# Design review: a minibinder against archaeal MoaC

The binder covers a helix and a neighbouring exposed strand edge on an archaeal cyclic pyranopterin monophosphate synthase, MoaC. The helix presents both polar and hydrophobic side chains, while the strand offers backbone hydrogen bonds.

Target sequence: MVDISKKPVVEREALAEGVIILKPETIKLIKENKIEKGDVLQISSVCALNAVKKTPELVPFCHPIPIESVRPEFEIGDTYIKVRVKVKASSKTGVEMDALSGVLNALLNIWDLVKKYEKDSSGNYPFTRIQDVRVVKKVKYD

Starting design, 66 residues: QDPIEVELRFPHDVDDGASVAERRRLRREFKALMREAGYRVRLPHELSARSMATQVELARRLLARQ

In silico complex, binder last:
């Protein structure tokens, strides 16, 4: 853990995103709210909020940050769901790890919610991928 | 500690024809549960009663595990 004791507290923002690749049939079920385990986007939005709040538990060498704002967003394409999470705080360090934690946990829970529709006859996932996880933007308002 | 500000949007939500009173009750309950969990939630558009009931259940599960 890096020593930040002399760094100023300033307003910071980060936007992260990532993508889960799904079969077209699974996307259709999500859009029609026919997934057995429940509403995929609603559940995943809560998973994002929880992961942002619990980032110090998930990324134990990050400094804990009192989070001020979280905005999860979803884009549904024909073969994918894109998750974006924007985080704001006043802190000595950036909030990109908090935003990434939200994105990754949302994507993980989308996979779990839809896995029965993505498995092949052997129980494997030949199509499903989480990819393109990245920090889109960091802002420091000093 | 100030609550975390949250905006939630569900672009594929479909109106289920539930009464205004039922949707209002569920919205109130959801916001109260989320506030207890440390969040102030903004819902910029109305959700169906089914979606609001799902949000209430999710909020209860989060509180139970804190």
């Amino acid at each position: 853990m890096v020593d930040i004791s002399k760094k100023p507290v300033v307003e910071r923002e980060a936007l992260a995103e990532g993508v889960i690749i799904l079969k077209p049939e699974t996307i259709k079920l999500i859009k029609e709210n026919k997934i057995e385990k429940g509403d995929v986007l609603q559940i995943s939005s809560v998973c994002a909020l929880n992961a942002v709040k619990k980032t110090p538990e998930l990324v134990p060498f990050c400094h804990p940050i009192p989070i001020e704002s979280v905005r999860p967003e979803f884009e549904i394409g024909d073969t994918y769901i894109k998750v974006r999470v924007k985080v704001k705080a006043s802190s000595k360090t950036g909030v990109e790890m908090d935003a990434l934690s939200g994105v990754l946990n949302a994507l993980l829970n989308i996979w779990d919610l839809v896995k029965k529709y993505e498995k092949d006859s052997s129980g494997n996932y030949p199509f499903t991928r989480i990819q393109d996880v990245r920090v889109v933007k960091k802002v420091k308002y000093d | 500690q100030d609550p975390i500000e949250v905006e939630l949007r569900f672009p594929h939500d479909v109106d289920d024809g539930a009464s205004v009173a039922e949707r209002r009750r569920l919205r109130r309950e959801f916001k109260a549960l989320m506030r207890e969990a440390g969040y102030r939630v903004r819902l910029p558009h109305e959700l169906s009663a089914r979606s609001m009931a799902t949000q209430v259940e999710l909020a209860r599960r989060l509180l139970a595990r804190q």

All structures and outcomes here come from structure prediction, and no binding has been measured.

At the start, the binder's first strand pairs with target E68 and V70, and its second helix lies against target Q42, I43, V46 and N50. Each round mutates the current lead, the best design so far, and is compared with it.

## Round 1: I4F, S51G

Binder I4, on the first strand, packs against target K53, I67 and S69. S51, in the second helix, hydrogen-bonds to target Q42.

The pair seems to hurt predicted binding badly, and the starting design stays. The model cannot place the variant reliably. Phenylalanine may crowd the strand junction, or glycine may loosen the helix while removing a hydrogen bond.

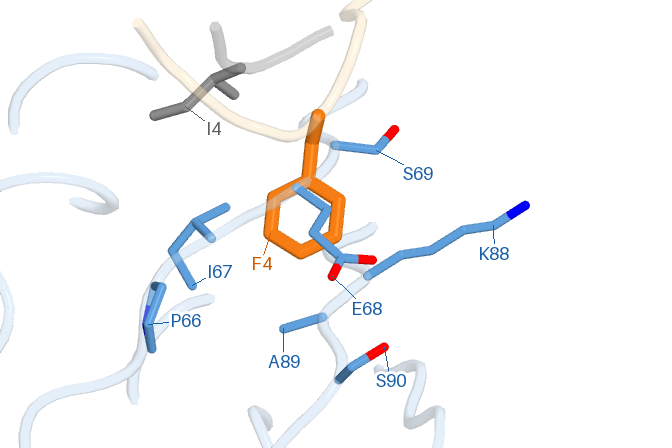
I4F laid onto the earlier pose near target I67, E68 and S69, with the old side chain gray, the new one orange and target residues blue. Dashes in these pictures mark polar contacts in a single prediction; only those that persist from model to model count as bonds in the text.

## Round 2: R9P, Y39F, L47V, Q55L

Binder loop residues R9 and L47 have no steady target contact. Y39, on the second strand, rests on target L49, and Q55, in the second helix, packs against and hydrogen-bonds to target Q42.

Binding rises sharply, per the model, and all four mutations carry forward. F39 touches target L49 and K53, while L55 still packs on target Q42 without the hydrogen bond. P9 and V47 only graze the target. Binder I4, L8 and F30 gain contacts with target V70, L49 and V46 respectively, though E7, H12 and T54 lose packing. A more hydrophobic face plausibly suits this helix, but no mutation can be credited alone.

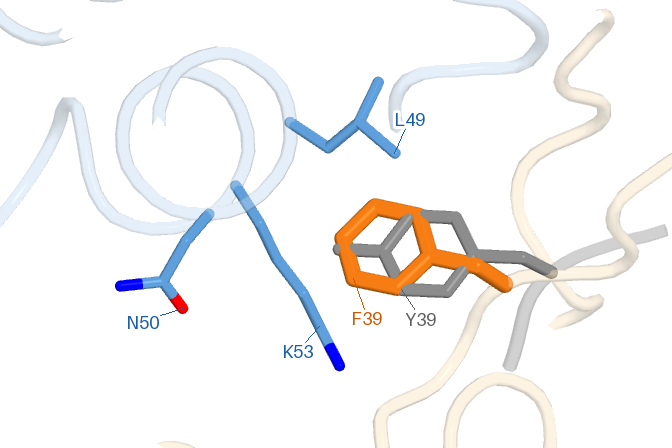
Y39F beside target L49, N50 and K53.

## Round 3: P3V, E7N, F10Y, L62F

Binder P3 and E7 brush the target strand. Loop residue F10 packs on target Q42 and S45, and L62, in the second helix, on target N50.

Following these mutations, the predicted complex is less stable, and the lead stays. F62 reaches target V46 and C47 as well, but Y10 only grazes target Q42, and binder L8 leaves target L49 and P72. The new contacts apparently fail to repay that lost packing.

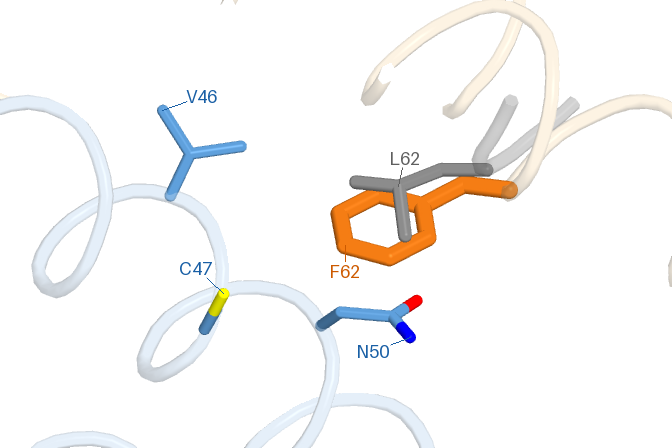
L62F beside target V46, C47 and N50.

## Round 4: P3S, L8F, A37E, L62F

Binder L8, on the first strand, packs on target L49 and P72, and L62 on target N50. P3 skims target E68, and A37, in the first helix, skims target K53.

The set appears to compromise modelled binding severely and is dropped. The pose shifts: F8 meets target Q42, S45 and V46, while binder F10 loses its packing. E37 forms a salt bridge with target K53, which does not rescue the design. The ring at position 8 may be displacing F10.

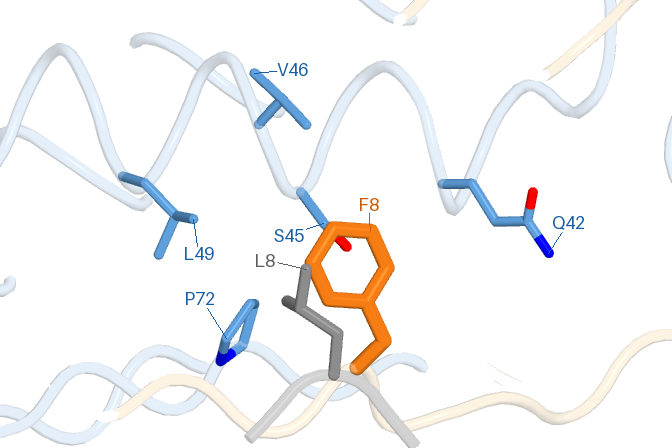
L8F among target Q42, S45, V46, L49 and P72.

## Round 5: E7Q, M34L, F39L, L62R

Binder M34, in the first helix, contacts target V46. F39 covers target L49 and K53, L62 meets target N50, and E7 brushes the target strand.

These seem very harmful to predicted binding and are discarded. No dependable pose emerges. Reshaping two hydrophobic contacts while putting a charge at a third may disrupt the fit along the target helix.

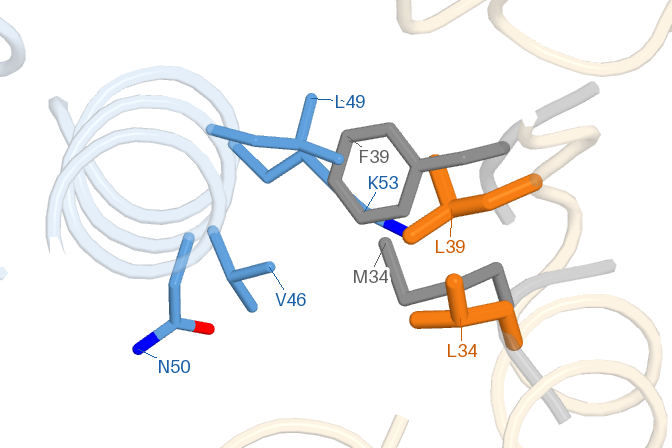
F39L and M34L near target V46, L49, N50 and K53.

## Round 6: F30Q, R50Y, L58K, L62M

Binder F30, in the first helix, and L58, in the second, both pack on target V46, with L58 also on target I43. R50 grazes target N33, and L62 touches target N50.

Modelled binding drops steeply, so the lead stands. The binder's placement is again uncertain. Glutamine and lysine are probably poor partners for the hydrophobic target I43 and V46.

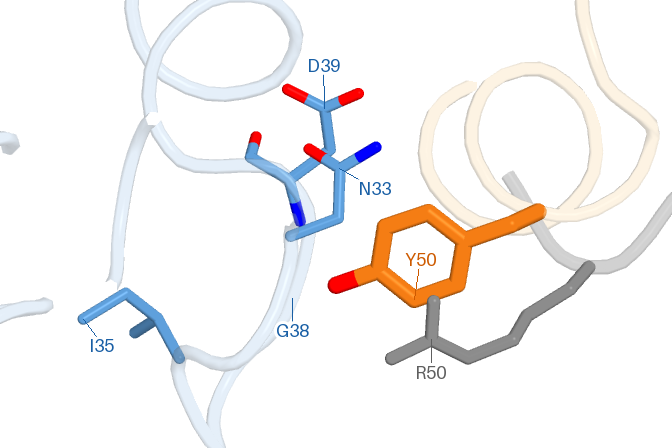
R50Y near target N33, I35, G38 and D39.

## Round 7: A37L, R65A

Binder A37 lightly touches target K53. R65, late in the second helix, has no steady contact.

With both mutations, the predicted complex is more stable, and this variant becomes the current lead. L37 still only brushes target K53, and A65 stays clear, so their contacts do not explain the gain.

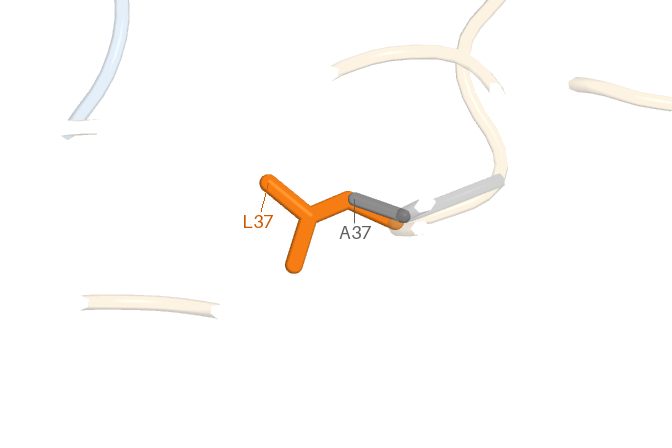
A37L, with no target residue close enough to draw.

## Round 8: L8M, H12V

Binder L8 packs on target L49 and P72, while loop residue H12 has no lasting contact.

The pair appears to weaken predicted binding and is not kept. M8 merely skims target Q42, S45, V46 and L49, and V12 stays clear. Flexible methionine may fill the site less well than branched leucine, though H12V could contribute.

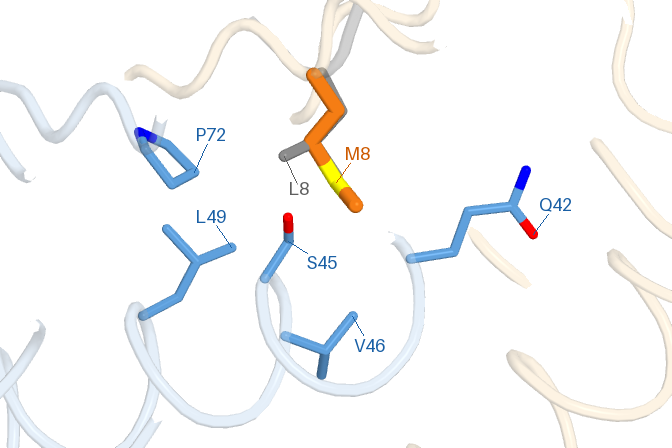
L8M among target Q42, S45, V46, L49 and P72.

## Round 9: E5Y, V6N, L37F, L55F

Binder E5 pairs through its backbone with target E68 and V70 and packs on target S69. V6 rests on target L49, L55 rests on target Q42, and L37 grazes target K53.

The set seems to damage predicted binding heavily and is rejected. The model finds no trustworthy pose. Asparagine, polar and a poor strand former, is one suspect, and the three added rings are others.

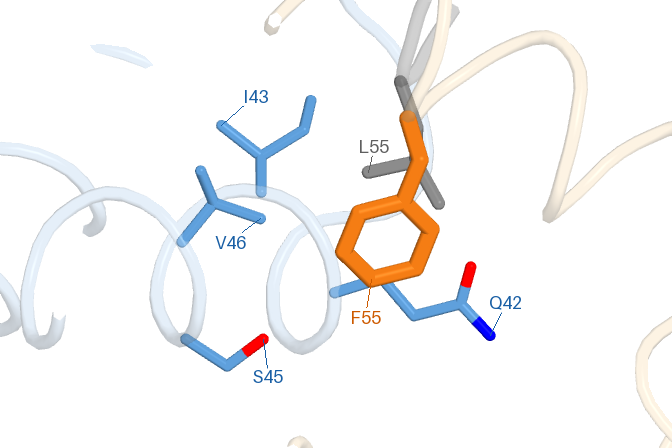
L55F near target Q42, I43, S45 and V46.

## Round 10: S19G, E57A

Neither binder S19, in a loop, nor E57, in the second helix, steadily touches the target.

Binding holds about steady, per the model, and the lead is unchanged. Neither replacement makes a contact, consistent with both lying outside the interface.

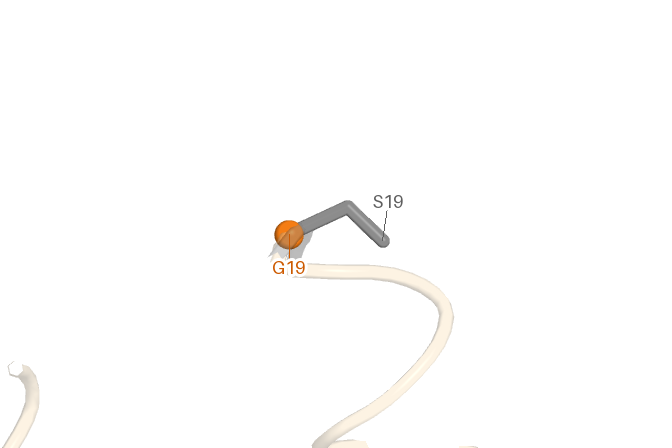
S19G, with no target residue close enough to draw.

## Round 11: L8M, D13V

Binder L8 sits on target L49 and P72. Loop residue D13 has no steady contact.

Following the mutations, the modelled complex is less stable, so neither is kept. M8 packs on target S45 instead, a contact binder F10 loses, and V13 stays clear. A second loss with a different partner mutation strengthens the inference that position 8 prefers leucine.

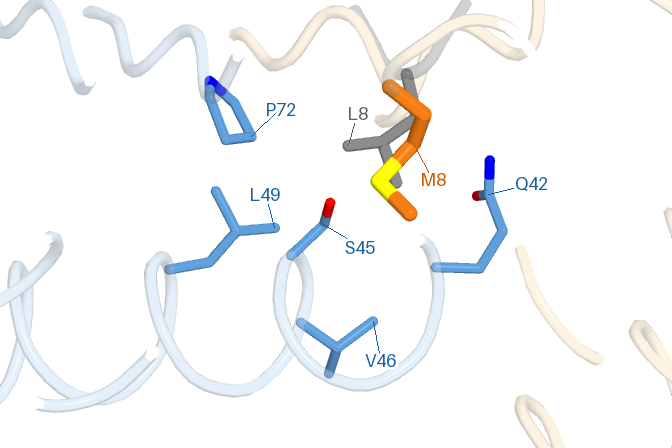
L8M beside target Q42, S45, V46, L49 and P72.

## Round 12: I4E, L8M, V47A, Q66M

Binder I4 packs on target K53, I67, S69 and V70, and L8 on target L49 and P72. V47 and Q66 graze target Q42 and K54 respectively.

This set appears to compromise predicted binding greatly and is dropped. The pose moves. E4 forms a salt bridge with target R71 and pairs with target E68, while binder E5 loses its backbone pairing and M8 moves to target Q42 and S45. The strand seems to slip out of register, perhaps for lack of a hydrophobic anchor at position 4.

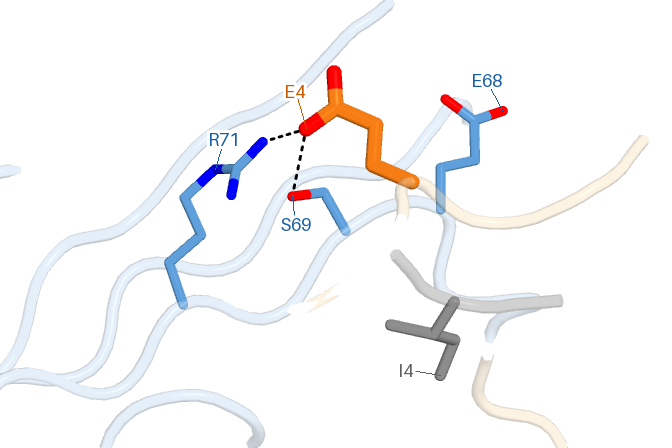
I4E near target E68, S69 and R71, with the old binder laid onto the new pose.

## Round 13: E5D, F10P, V14P, L33I

Binder E5 pairs with the target strand, and F10 packs on target Q42 and S45. V14, in a loop, and L33, in the first helix, have no steady contacts.

The mutations seem to hurt predicted binding, and the lead remains. D5 preserves the pairing, but P10 hardly reaches target Q42, and binder L8 loses both its partners. Proline probably cannot replace the aromatic ring's surface.

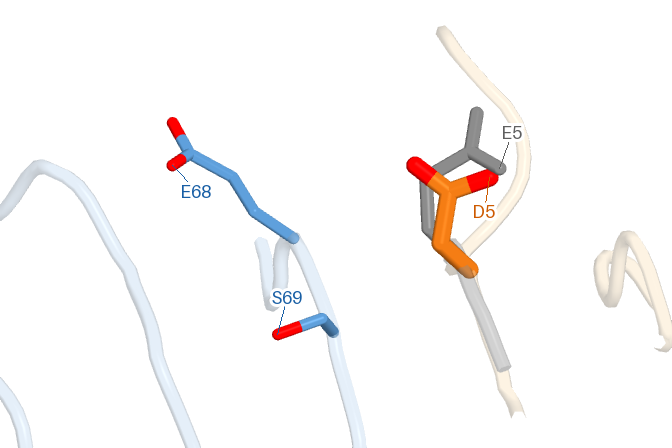
E5D beside target E68 and S69.

## Round 14: P3S, E5F, E7A, P9L

In the current lead, binder E7 forms a salt bridge with target R71, and E5 pairs with the target strand and packs on target S69. P3 brushes target E68, while P9 has no steady contact.

Binding falls sharply, per the model, and the set is discarded. F5 keeps the backbone bonds but not the packing, and A7 cannot form the salt bridge. Binder L8 also leaves target L49. Backbone pairing alone looks insufficient.

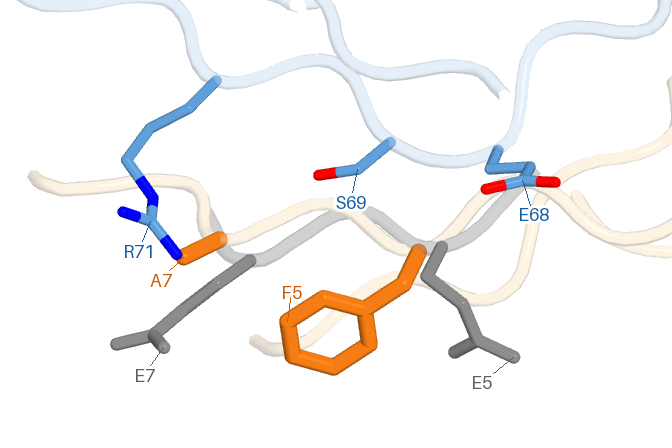
E5F and E7A beside target E68, S69 and R71.

## Round 15: E5D, E7A, L55F, L62F

Binder E5 and E7 engage target S69 and R71, while L55 and L62 pack on target Q42 and N50.

With these mutations, the predicted complex is much less stable, and none is kept. Both new rings reach target V46, and A7 gains a backbone bond to target V70. However, the salt bridge disappears, and binder positions 4, 5, 8 and 10 all lose packing. Extra bulk on the helix may unseat the strand.

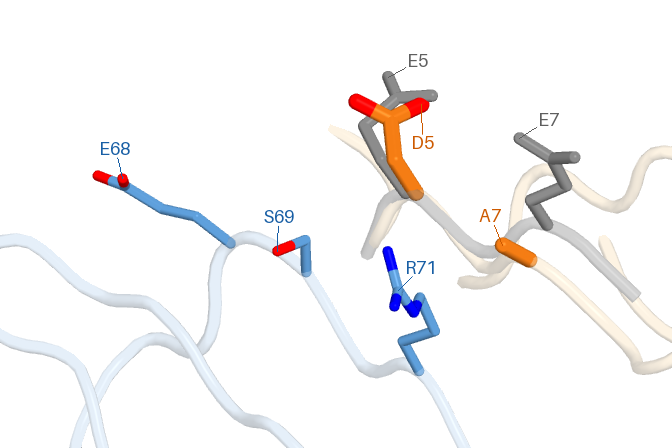
E5D and E7A beside target E68, S69 and R71.

## Round 16: E5D, L62P

Binder E5 pairs with the target strand, and L62 packs on target N50.

The pair appears to weaken modelled binding severely and is rejected. D5 stays paired but leaves target S69, P62 has no steady contact, and binder L58 loses target I43. Proline lacks a backbone NH and probably distorts the helix.

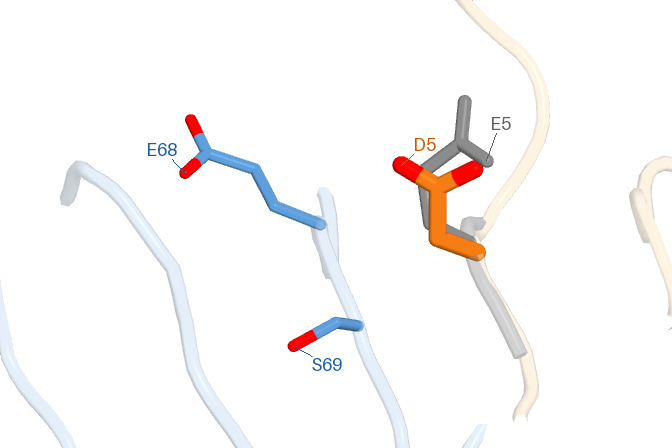
E5D next to target E68 and S69.

## Round 17: H12V, M52V

Neither binder H12 nor M52, in the second helix, steadily contacts the target.

The pair seems to hurt predicted binding badly, so the lead holds. Both valines stay clear of the target, and binder F10 loses target S45 while P9 gains target F74. These small changes do not explain so large a drop, although valine's low helix propensity may matter at position 52.

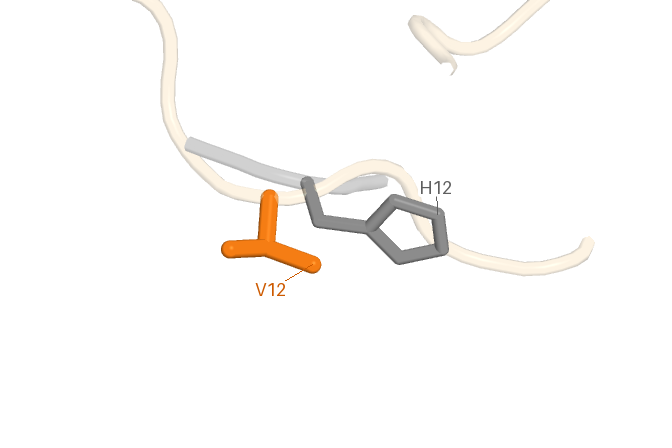
H12V, with no target residue close enough to draw.

## Round 18: I4M, G38S, S51N, L55K

Binder I4 packs on target K53, I67, S69 and V70, and L55 on target Q42. Loop residue G38 grazes target K53, and S51 grazes target N33 and Q42.

Modelled binding drops steeply, and the set is not kept. N51 and K55 both hydrogen-bond to target Q42, but binder F10 loses its packing and L8 leaves target P72. M4 gains target V52 while giving up K53 and S69. The new polar bonds appear to be a poor trade for the lost packing.

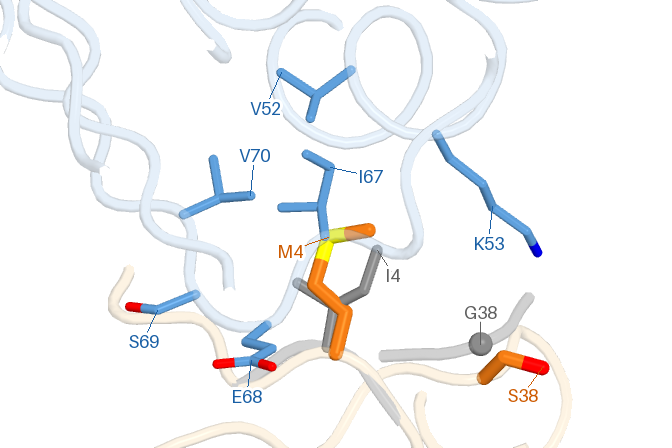
I4M and G38S near target V52, K53, I67, E68, S69 and V70.

## What this target wants

The best design is the round 7 lead, carrying R9P, A37L, Y39F, L47V, Q55L and R65A. It is predicted to bind far better than the start, with a confidently modelled interface.

Final sequence: QDPIEVELPFPHDVDDGASVAERRRLRREFKALMRELGFRVRLPHEVSARSMATLVELARRLLAAQ

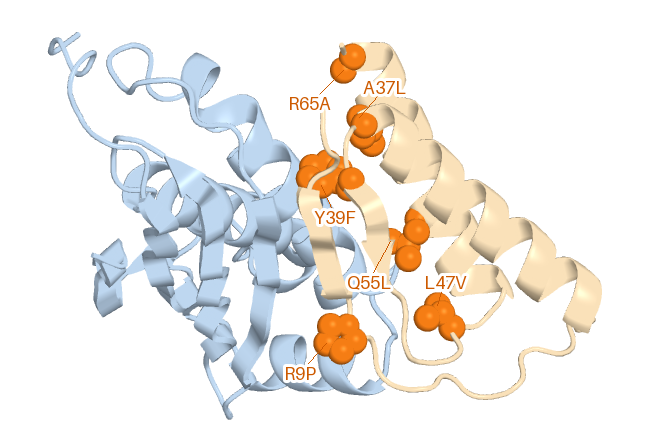
The whole final complex, with the target pale blue, the binder pale orange and side chains that differ from the start as orange spheres.

Along the target strand, the predictions favor backbone pairing from binder E5 to target E68 and V70, supported by glutamate at position 7 facing target R71. They favor branched hydrophobic residues around it: binder I4 against target I67 and V70, V6 against target L49, and L8 against target L49 and P72.

Over the target helix, they favor hydrophobic cover. Binder F10 and L55 meet target Q42, binder F30, M34 and L58 gather around target V46, binder F39 covers target L49 and K53, and binder L62 meets target N50.

They disfavor methionine at binder position 8, aromatic rings at 8, 55 and 62, charges at 4, 55, 58 and 62, and proline at 10 or 62. New salt bridges and hydrogen bonds do not compensate for lost packing in these models. Because every round combines mutations, each single-position preference remains an inference.